# Fitting an antibody to the helices of Cas2

An arginine near the end of a helix is the landmark of this site, approached by both antibody chains. It belongs to the target, the CRISPR-associated endoribonuclease Cas2 from Clostridia incertae sedis, and the binder is an antibody Fv. Every structure and binding effect here is computed, and none is measured.

Target sequence: MLLVVTYDVNTADPGGAQRLRQVAKLCERYGARVQNSVFEVMVDAAQLTVLKSELQRTMDPEKDSIRFYRLGNHYQNKIDTLGRSAKVEAGQPLIL

Starting antibody: VH: QVQLQESGPGLVAPSQSLSITCTVSGFSLTSYAINWVRQPPGKGLEWLGMIVLDDLILYNSALKSRLSISKDNSKSQVFLKMNSLHTDDTARYYCARGTGRSLVYWGQGTTVTVSS VL: DIVLTQSPASLSASVGETVTITCRASGNIDDVLAWYQQKQGKSPQLLVYYADNLEDGVPSRFSGSGSGTQYSLKINSLQPDDFGSYYCQHADSGTVTFGGGTKLEIK

A model of the two together, with the target as the first chain:
């Protein structure tokens, strides 16, 4: 299933940029960084459990928050975009 | 105020089991990983494992067969059990709260001596 | 698995001196490195996280630096209260690893 993962972090705070970098690395194991703090990941239930646990030990729960939006398996018509196209890093396909 | 406190048996015979309780206050166990670390006398720090969320427990691979970590969120307690004790398991045992890949808050530690 | 090698294993220095302790990682750890101080008979205390961020309440004479596989803790203007052991630490997705420690003795 496809998830959208959003991470609310202040990168001007001590450690904030480092936490974002580590969150991005974790999410990019299963998907792509589509905006600075927004990720699209393809995971099954076991992978999602591991991902959530790794994110919990990486974030600062008193300063940060993470949201998971489950789009499921039929997600192609659930995402609309405006403005500049999302960047896809080499070797990080979003879909297919 | 964040606090962690370890409580253990003090003296244990070889081949027996060790049980240590970490009691926490000032935060919810559902929001933070709790790590176990030990330190033999005159030696360095050795990570034993951690409990992350309610459903993921990670262990030091060299000790995994002898370790069990669990928690009770309603009592604000985390438990470490180690089976088949050796004299080399003599150490000060700590629990610590993890944040941002670091261990920010530590308990005072409890000394466990394994002696025949 | 990442191995952390600290050096020196021990050192002696006078009050007012500047000392540097190093931590070498067996592979790139991407600045995920913390430093701890442990005074004899006490619990470890976090000094530095993510290689160069000073924990709140830690005196500014402490500083961390480094990248990749090479990291350092520097103590300027050494005080008598700085006596003790120092540890570096890394955490990845599966483990937490400590360096072997450095014992700092004040002359």
């Amino acid at each position: 299933m496809l998830l959208v993962v959003t991470y609310d972090v202040n990168t001007a705070d001590p450690g904030g940029a480092q936490r974002l970098r580590q969150v991005a690395k974790l999410c990019e194991r299963y998907g792509a960084r589509v905006q600075n703090s927004v990720f699209e990941v393809m995971v099954d239930a076991a992978q999602l459990t591991v991902l959530k646990s790794e994110l919990q030990r990486t974030m600062d729960p008193e300063k940060d928050s993470i949201r998971f939006y489950r789009l499921g398996n039929h997600y192609q018509n659930k995402i609309d975009t405006l403005g500049r196209s999302a960047k896809v890093e080499a070797g990080q396909p979003l879909i297919l | 105020q964040v606090q962690l406190q370890e409580s253990g048996p003090g003296l244990v015979a070889p081949s027996q089991s060790l049980s240590i309780t970490c009691t926490v206050s000032g935060f919810s166990l559902t929001s933070y990983a709790i790590n176990w670390v030990r330190q033999p006398p005159g030696k360095g720090l050795e990570w034993l494992g951690m409990i992350v969320l309610d459903d993921l427990i990670l262990y030091n691979s060299a000790l995994k067969s002898r370790l069990s970590i669990s928690k009770d969120n309603s009592k604000s307690q985390v438990f470490l059990k180690m089976n088949s004790l050796h004299t080399d398991d003599t150490a000060r045992y700590y629990c610590a709260r993890g944040t941002g890949r670091s261990l920010v808050y530590w308990g005072q530690g409890t000394t466990v001596t394994v002696s025949s | 698995d990442i191995v952390l090698t600290q050096s020196p294993a021990s050192l002696s220095a006078s009050v007012g001196e500047t000392v540097t302790i190093t931590c070498r990682a067996s592979g790139n750890i991407d600045d995920v490195l913390a430093w701890y101080q442990q005074k004899q008979g006490k619990s470890p205390q976090l000094l530095v996280y993510y290689a160069d961020n000073l924990e709140d309440g830690v005196p500014s004479r402490f500083s961390g630096s480094g990248s990749g596989t090479q990291y350092s803790l520097k103590i300027n203007s050494l005080q008598p209260d700085d006596f003790g052991s120092y540890y570096c630490q890394h955490a990845d997705s599966g483990t937490v690893t400590f360096g072997g420690g450095t014992k700092l003795e004040i002359k």

Numbering runs sequentially along each chain. Antibody residues carry HC (heavy chain) or LC (light chain), and unprefixed residues, such as the landmark Arg57, are the target's. Each mutant is built on and compared with the current lead, initially the starting antibody.

## Around Arg57

We begin with HC M50D + HC G100W + LC D30R. HC Met50 rests against Arg57, HC Gly100 grazes Arg57, Thr58 and Met59, and LC Asp30 pairs with Arg21 and Lys25 while hydrogen-bonding to Gln22. The combination appears highly detrimental to predicted binding. No reliable complex emerges. Charge reversal beside basic residues, lost methionine packing and tryptophan's bulk are all plausible causes, which this mutant cannot separate.

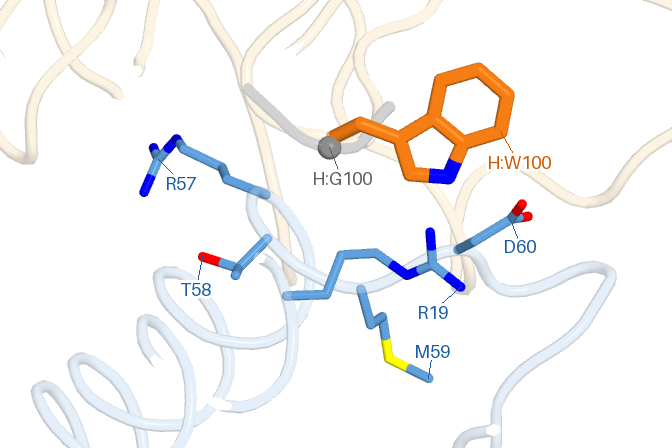
HC G100W beside Arg57, Thr58 and Met59, with the old side chain in gray, the new one in orange and target residues in blue. In every panel, a dashed line is a polar contact in that particular model; only those that persist from model to model count as bonds in the text.

HC G100T alone replaces that same lightly touching glycine. With it in place, the target is predicted to be engaged far worse than by the current lead. Again the pose is uncertain, so contacts offer no explanation. A branched side chain may be hard to accommodate in the loop as it stands.

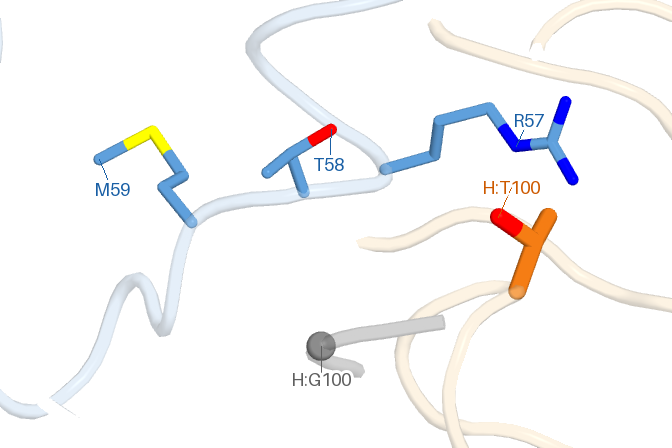
HC G100T, laid onto the earlier design's pose, beside Arg57, Thr58 and Met59.

Next comes HC D54E + HC G98D + LC S93A. Neither heavy-chain residue has a stable contact, while LC Ser93 lies against Glu54 and hydrogen-bonds to Arg57 through its backbone. For this mutant, the predicted strength of binding grows, and it becomes the current lead.

HC Asp98 now packs against Arg57 and forms a salt bridge with it. LC Ala93 keeps the serine's contacts, and HC Glu54 stays free. Nearby, HC Arg97 pairs with Glu62, and HC Gly100 bonds backbone to backbone with Met59. Charge pairing at Arg57 is an attractive explanation, although no mutation is tested alone.

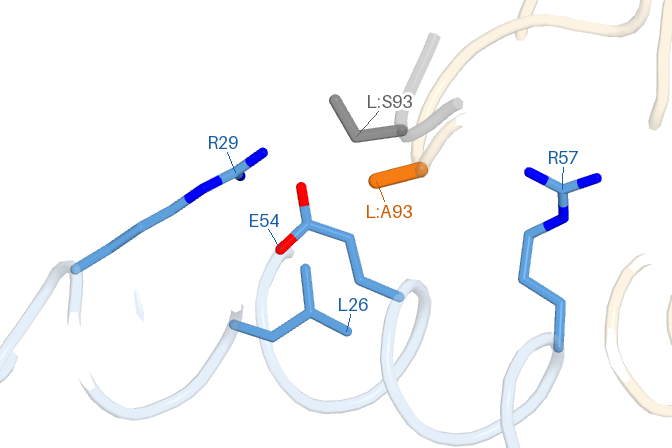
LC S93A with Leu26, Arg29, Glu54 and Arg57.

## The flanking loops and the helix face

LC Y49L changes a framework tyrosine that leans on Pro14. The computed result is weaker binding, so the tyrosine stays. Leucine makes no lasting contact, and despite some gains elsewhere, the bond from HC Gly100 to Met59 and the packing of HC Asp98 on Arg57 disappear. The shorter side chain probably cannot reach the target as the ring does.

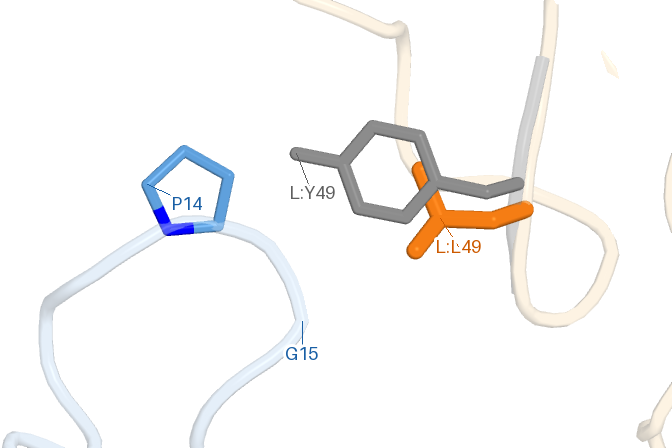
LC Y49L near Pro14 and Gly15.

HC V52S replaces a valine that sits against Ser53 and Gln56. In the modelled complex this is an affinity-enhancing change, and it joins the current lead. The serine still touches Ser53 and now hydrogen-bonds to it, while HC Ala33 and LC Gly94 gain contacts with Arg57. A small hydroxyl-bearing residue seems to suit this polar stretch of helix, perhaps also letting neighbouring loops settle closer.

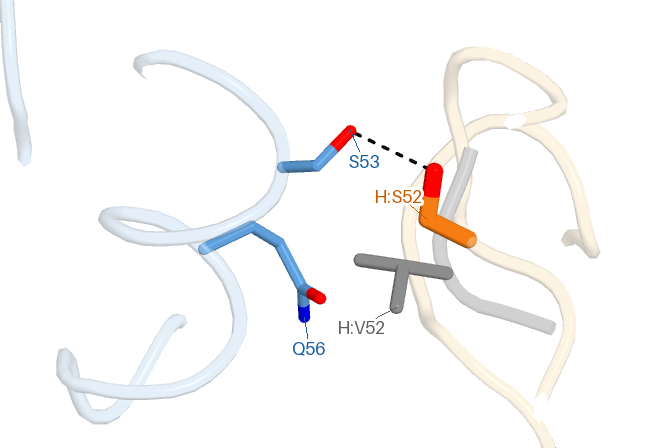
HC V52S beside Ser53 and Gln56.

HC G100T returns, now in a lead where the glycine makes backbone hydrogen bonds with the main chain of Arg57 and Met59. Predicted affinity improves, and the mutation is carried forward. Threonine preserves those bonds and adds packing on Asp60. HC Asp98 also gains a backbone bond to Gln56, though LC Tyr49 leaves Pro14.

The same mutation fared very badly in the starting antibody. The intervening changes have probably seated the loop so that a side chain fits here, which shows how much a mutation's value can depend on its background.

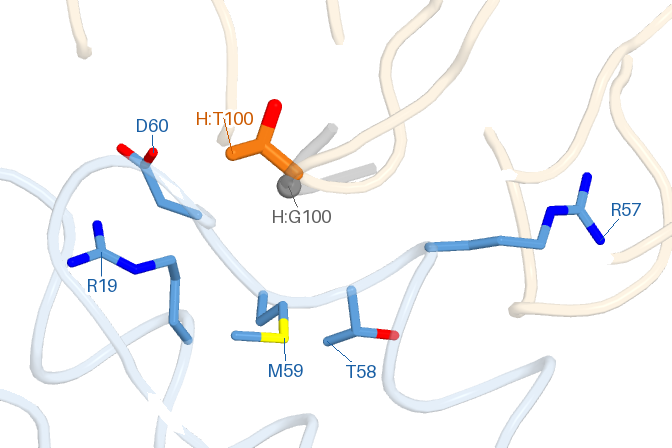
HC G100T among Arg19, Arg57, Thr58, Met59 and Asp60.

LC N53T replaces an asparagine that hydrogen-bonds to Gln18 and the backbone of Gly15. It appears inconsequential for predicted binding and is not adopted. Threonine simply rests on Gly15, while other contacts shift in both directions. Hydrogen bonds at an edge often add little, since water can satisfy the same groups.

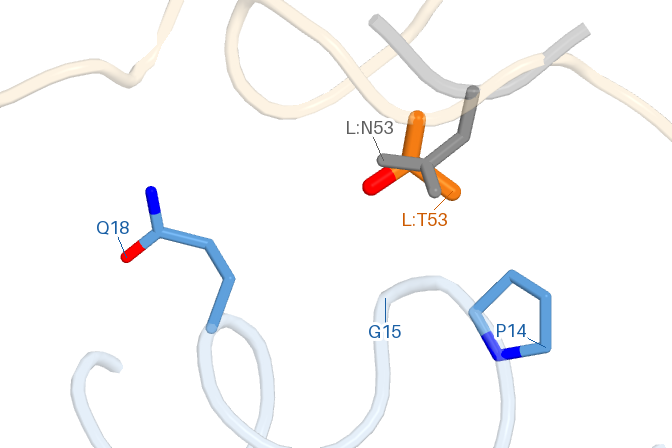
LC N53T near Pro14, Gly15 and Gln18.

## Along the helix from Thr49 to Thr58

In HC A33Q + HC L56N + HC R101S, all the positions face one helix. HC Ala33 touches Arg57 and bonds to Gln56 through its backbone, and HC Leu56 covers Val50 and Ser53. HC Arg101 packs against and hydrogen-bonds to Thr58, with a main-chain bond to Arg57. With these mutations in place, modelled engagement is far worse than for the current lead.

HC Gln33 bonds to Ser53 instead, HC Asn56 touches Thr49, and HC Ser101 retains only the main-chain bond. HC Met50 loses Arg57, and HC Ser52 loses its bond to Ser53. The central contacts seem disrupted, but the blame cannot be assigned to one mutation.

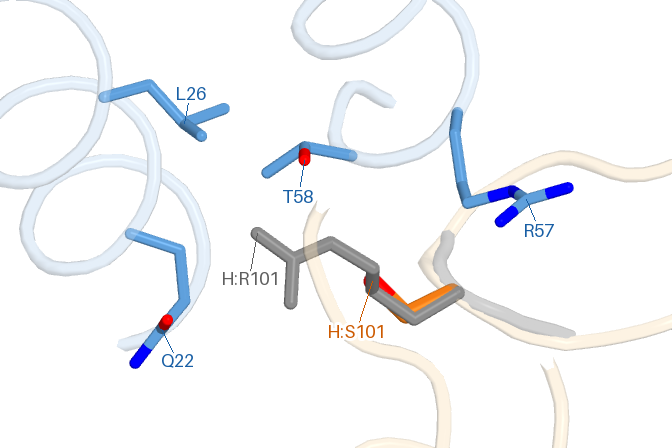
HC R101S with Gln22, Leu26, Arg57 and Thr58.

HC L56I swaps the leucine on Val50 and Ser53 for its isomer. The predicted strength of binding persists, and the current lead stands. Isoleucine keeps both contacts and also reaches Thr49, suggesting that either hydrophobic shape can cover this patch.

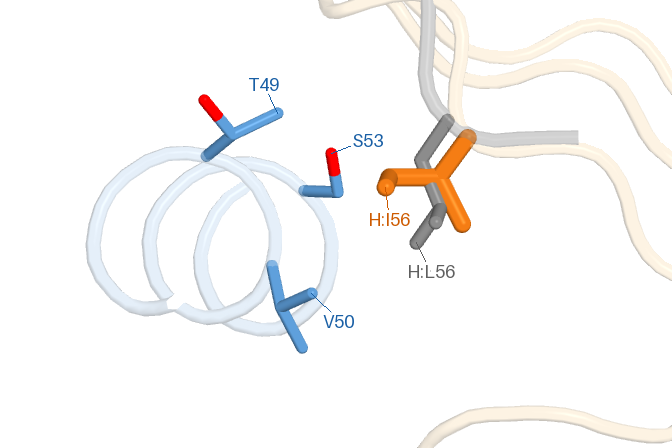
HC L56I against Thr49, Val50 and Ser53.

HC S31G trims a serine that only brushes Gln56. Computed binding is essentially unaltered, and the serine remains. Glycine is just as marginal, so the hydroxyl probably contributes little.

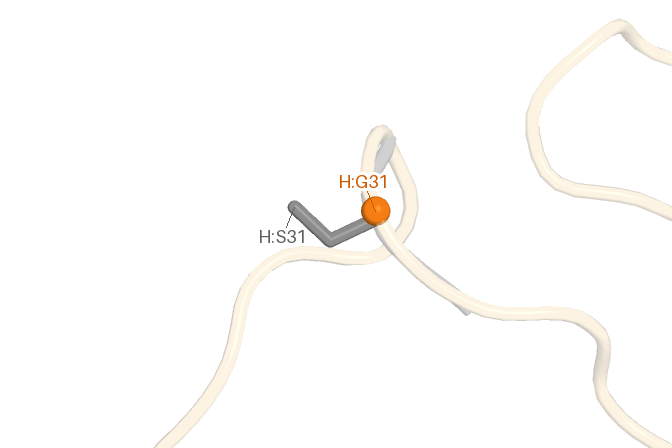
HC S31G, with no target residue close enough to be drawn.

HC R101Q changes only the arginine that holds Thr58 and bonds to the Arg57 backbone. In the predicted complex, this is a strongly affinity-reducing change. Glutamine keeps the backbone bond and the packing but loses the hydrogen bond to Thr58, and LC Ala93 loses its hold on Glu54 and Arg57. Arginine's reach and guanidinium group seem to matter, a reading that also fits the earlier serine mutant.

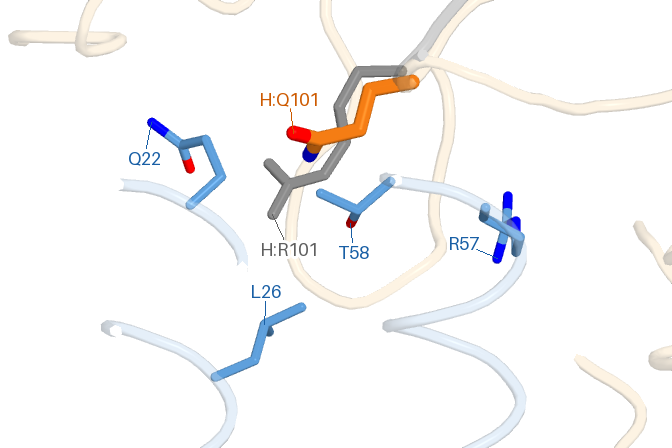
HC R101Q with Gln22, Leu26, Arg57 and Thr58.

HC A33Y + LC V32H + LC A93N enlarges several small residues. HC Ala33 meets Gln56 and Arg57, LC Val32 rests on Gln22, and LC Ala93 touches Leu26 and Glu54 with a backbone bond to Arg57. Predicted affinity worsens sharply. There is no trustworthy pose to inspect. Crowding is a reasonable guess, but it could arise at any of these positions.

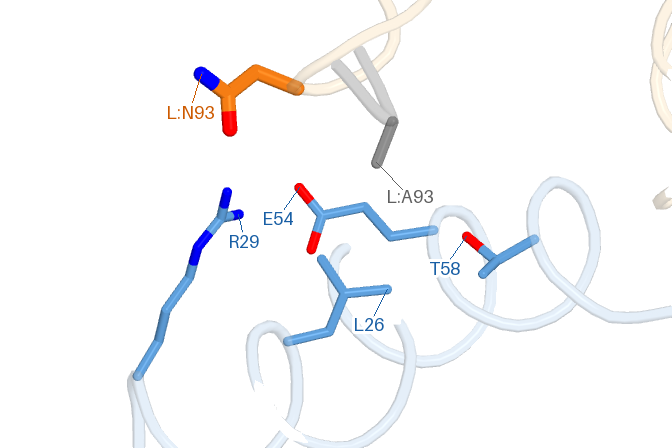
LC A93N, laid onto the earlier design's pose, near Leu26, Arg29, Glu54 and Thr58.

## The rim and the CDR-H3 loop

LC N53L revisits the asparagine bonded to Gly15 and Gln18. The mutation appears neutral for predicted binding and is set aside. Leucine lies against Gly15, as threonine did, and a few light-chain contacts fade. This position evidently tolerates both polar and nonpolar side chains.

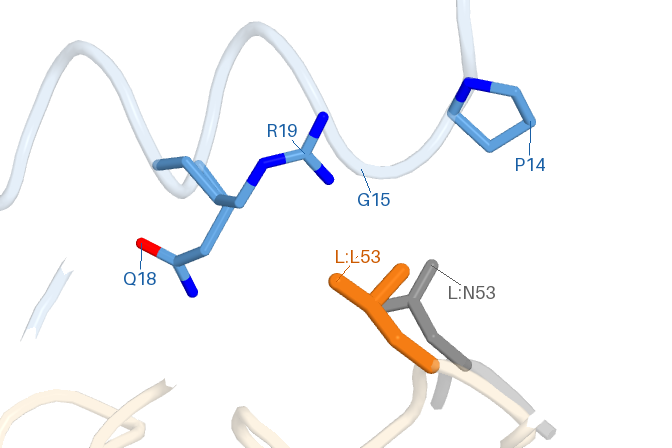
LC N53L near Pro14, Gly15, Gln18 and Arg19.

Consider now HC L56I + HC V104D + LC N53T. HC Leu56 covers Val50 and Ser53, HC Val104 has no stable contact, and LC Asn53 bonds to Gly15 and Gln18. With this set in place, the target is predicted to be engaged better, and the mutant becomes the current lead.

HC Ile56 touches Thr49, LC Thr53 touches Gly15, and HC Asp104 makes no steady contact. Elsewhere, HC Arg97 pairs with Glu62, and HC Arg101 gains a salt bridge to Glu54 and a bond to its backbone. The other mutations were each neutral alone, so HC Asp104 may help indirectly by positioning CDR-H3. It is never tested alone, however, and the combination may be what counts.

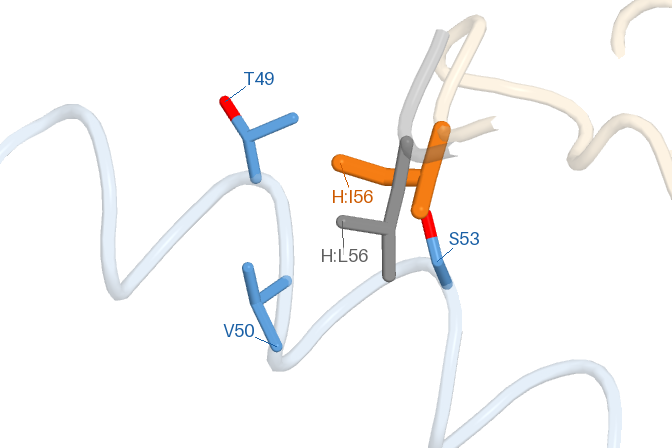
HC L56I with Thr49, Val50 and Ser53.

HC T100V replaces the threonine that packs on Asp60 and bonds to the backbone of Arg57 and Met59. The modelled strength of binding holds steady, and threonine is kept. Valine preserves these contacts and also touches Arg19. In this background, the branched shape seems to matter more than the hydroxyl.

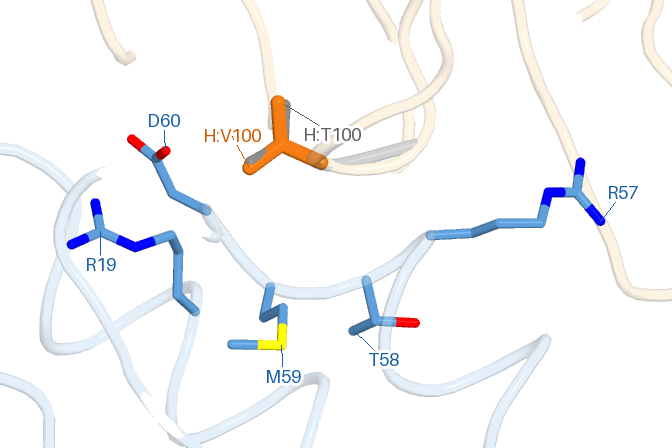
HC T100V among Arg19, Arg57, Thr58, Met59 and Asp60.

HC L103M alters a residue with no persistent target contact. Computed binding is about the same, so the current lead stays. Methionine also stays clear of the target, which likely explains the indifference.

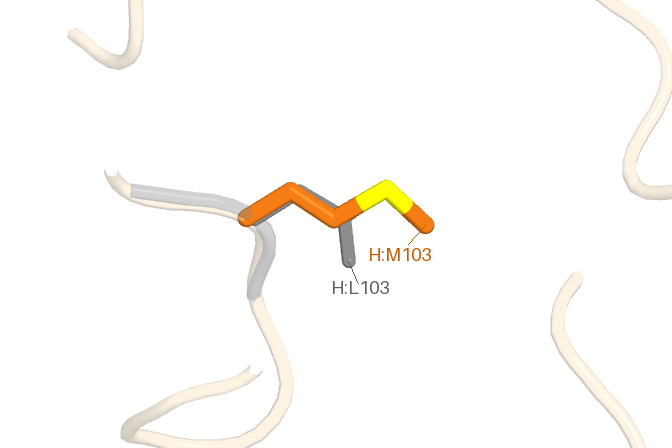
HC L103M, with no target residue near enough to be shown.

HC S31K puts a long, charged side chain where serine skims Gln56. In the model this is an affinity-neutral change, and it is not taken up. Lysine scarcely meets the target either, so this position probably faces mostly solvent.

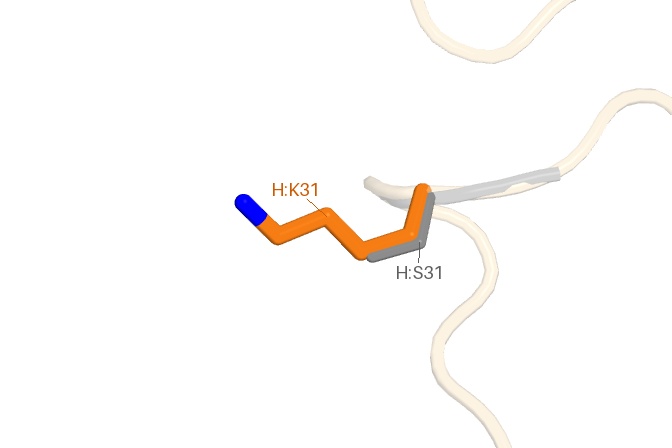
HC S31K, with no target residue within drawing range.

LC D31N removes the charge from an aspartate hydrogen-bonded to Gln18. Predicted affinity is maintained, and the aspartate remains. Asparagine only grazes Gln18 and Arg21, suggesting that this peripheral bond is dispensable.

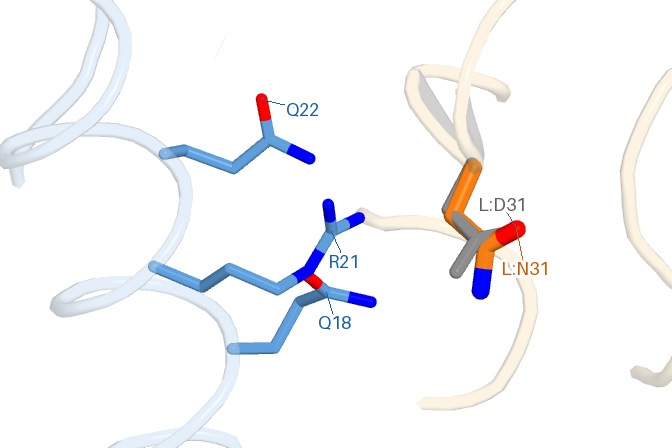
LC D31N beside Gln18, Arg21 and Gln22.

## What the target wants

The best design carries HC V52S + HC D54E + HC L56I + HC G98D + HC G100T + HC V104D + LC N53T + LC S93A. It is predicted to bind far better than the starting antibody, with a confidently modelled interface.

Final antibody: VH: QVQLQESGPGLVAPSQSLSITCTVSGFSLTSYAINWVRQPPGKGLEWLGMISLEDIILYNSALKSRLSISKDNSKSQVFLKMNSLHTDDTARYYCARDTTRSLDYWGQGTTVTVSS VL: DIVLTQSPASLSASVGETVTITCRASGNIDDVLAWYQQKQGKSPQLLVYYADTLEDGVPSRFSGSGSGTQYSLKINSLQPDDFGSYYCQHADAGTVTFGGGTKLEIK

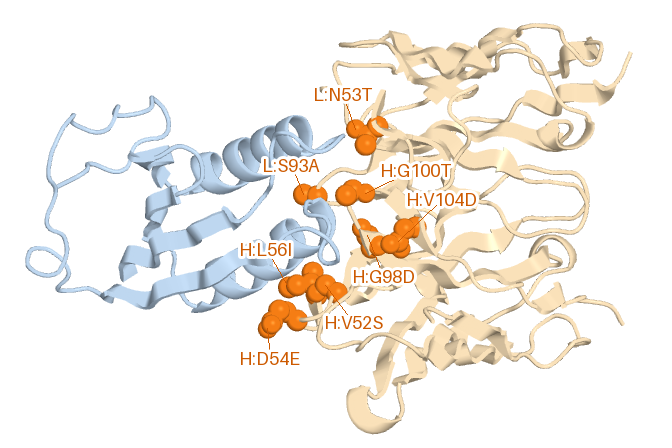
The whole final complex, with the target in pale blue, the binder in pale orange and side chains that differ from the start as orange spheres.

The predictions favor a close fit around Arg57, with an acidic partner at HC Asp98 and packing from HC Ala33 and HC Met50, although these contributions are not isolated. The evidence is more direct for arginine at HC 101, which reaches Glu54 and Thr58, and for serine at HC 52, bonded to Ser53. A small branched residue, threonine or valine, suits HC 100 once the loop lies along the Arg57 and Met59 backbone.

Around this centre, the favored design keeps tyrosine at LC 49, now against Arg19, and a hydrophobic residue at HC 56. It matches charges, with HC Arg97 at Glu62, LC Asp30 at Lys25 and LC Asp56 at Lys63. HC 31, HC 103, LC 31 and LC 53 tolerate the substitutions tried.

The predictions argue against shortening HC Arg101 or replacing LC Tyr49 with leucine. More tentatively, since the evidence comes from combined mutations, they discourage added bulk at HC 33, LC 32 and LC 93, tryptophan at HC 100, aspartate at HC 50 and a positive charge at LC 30.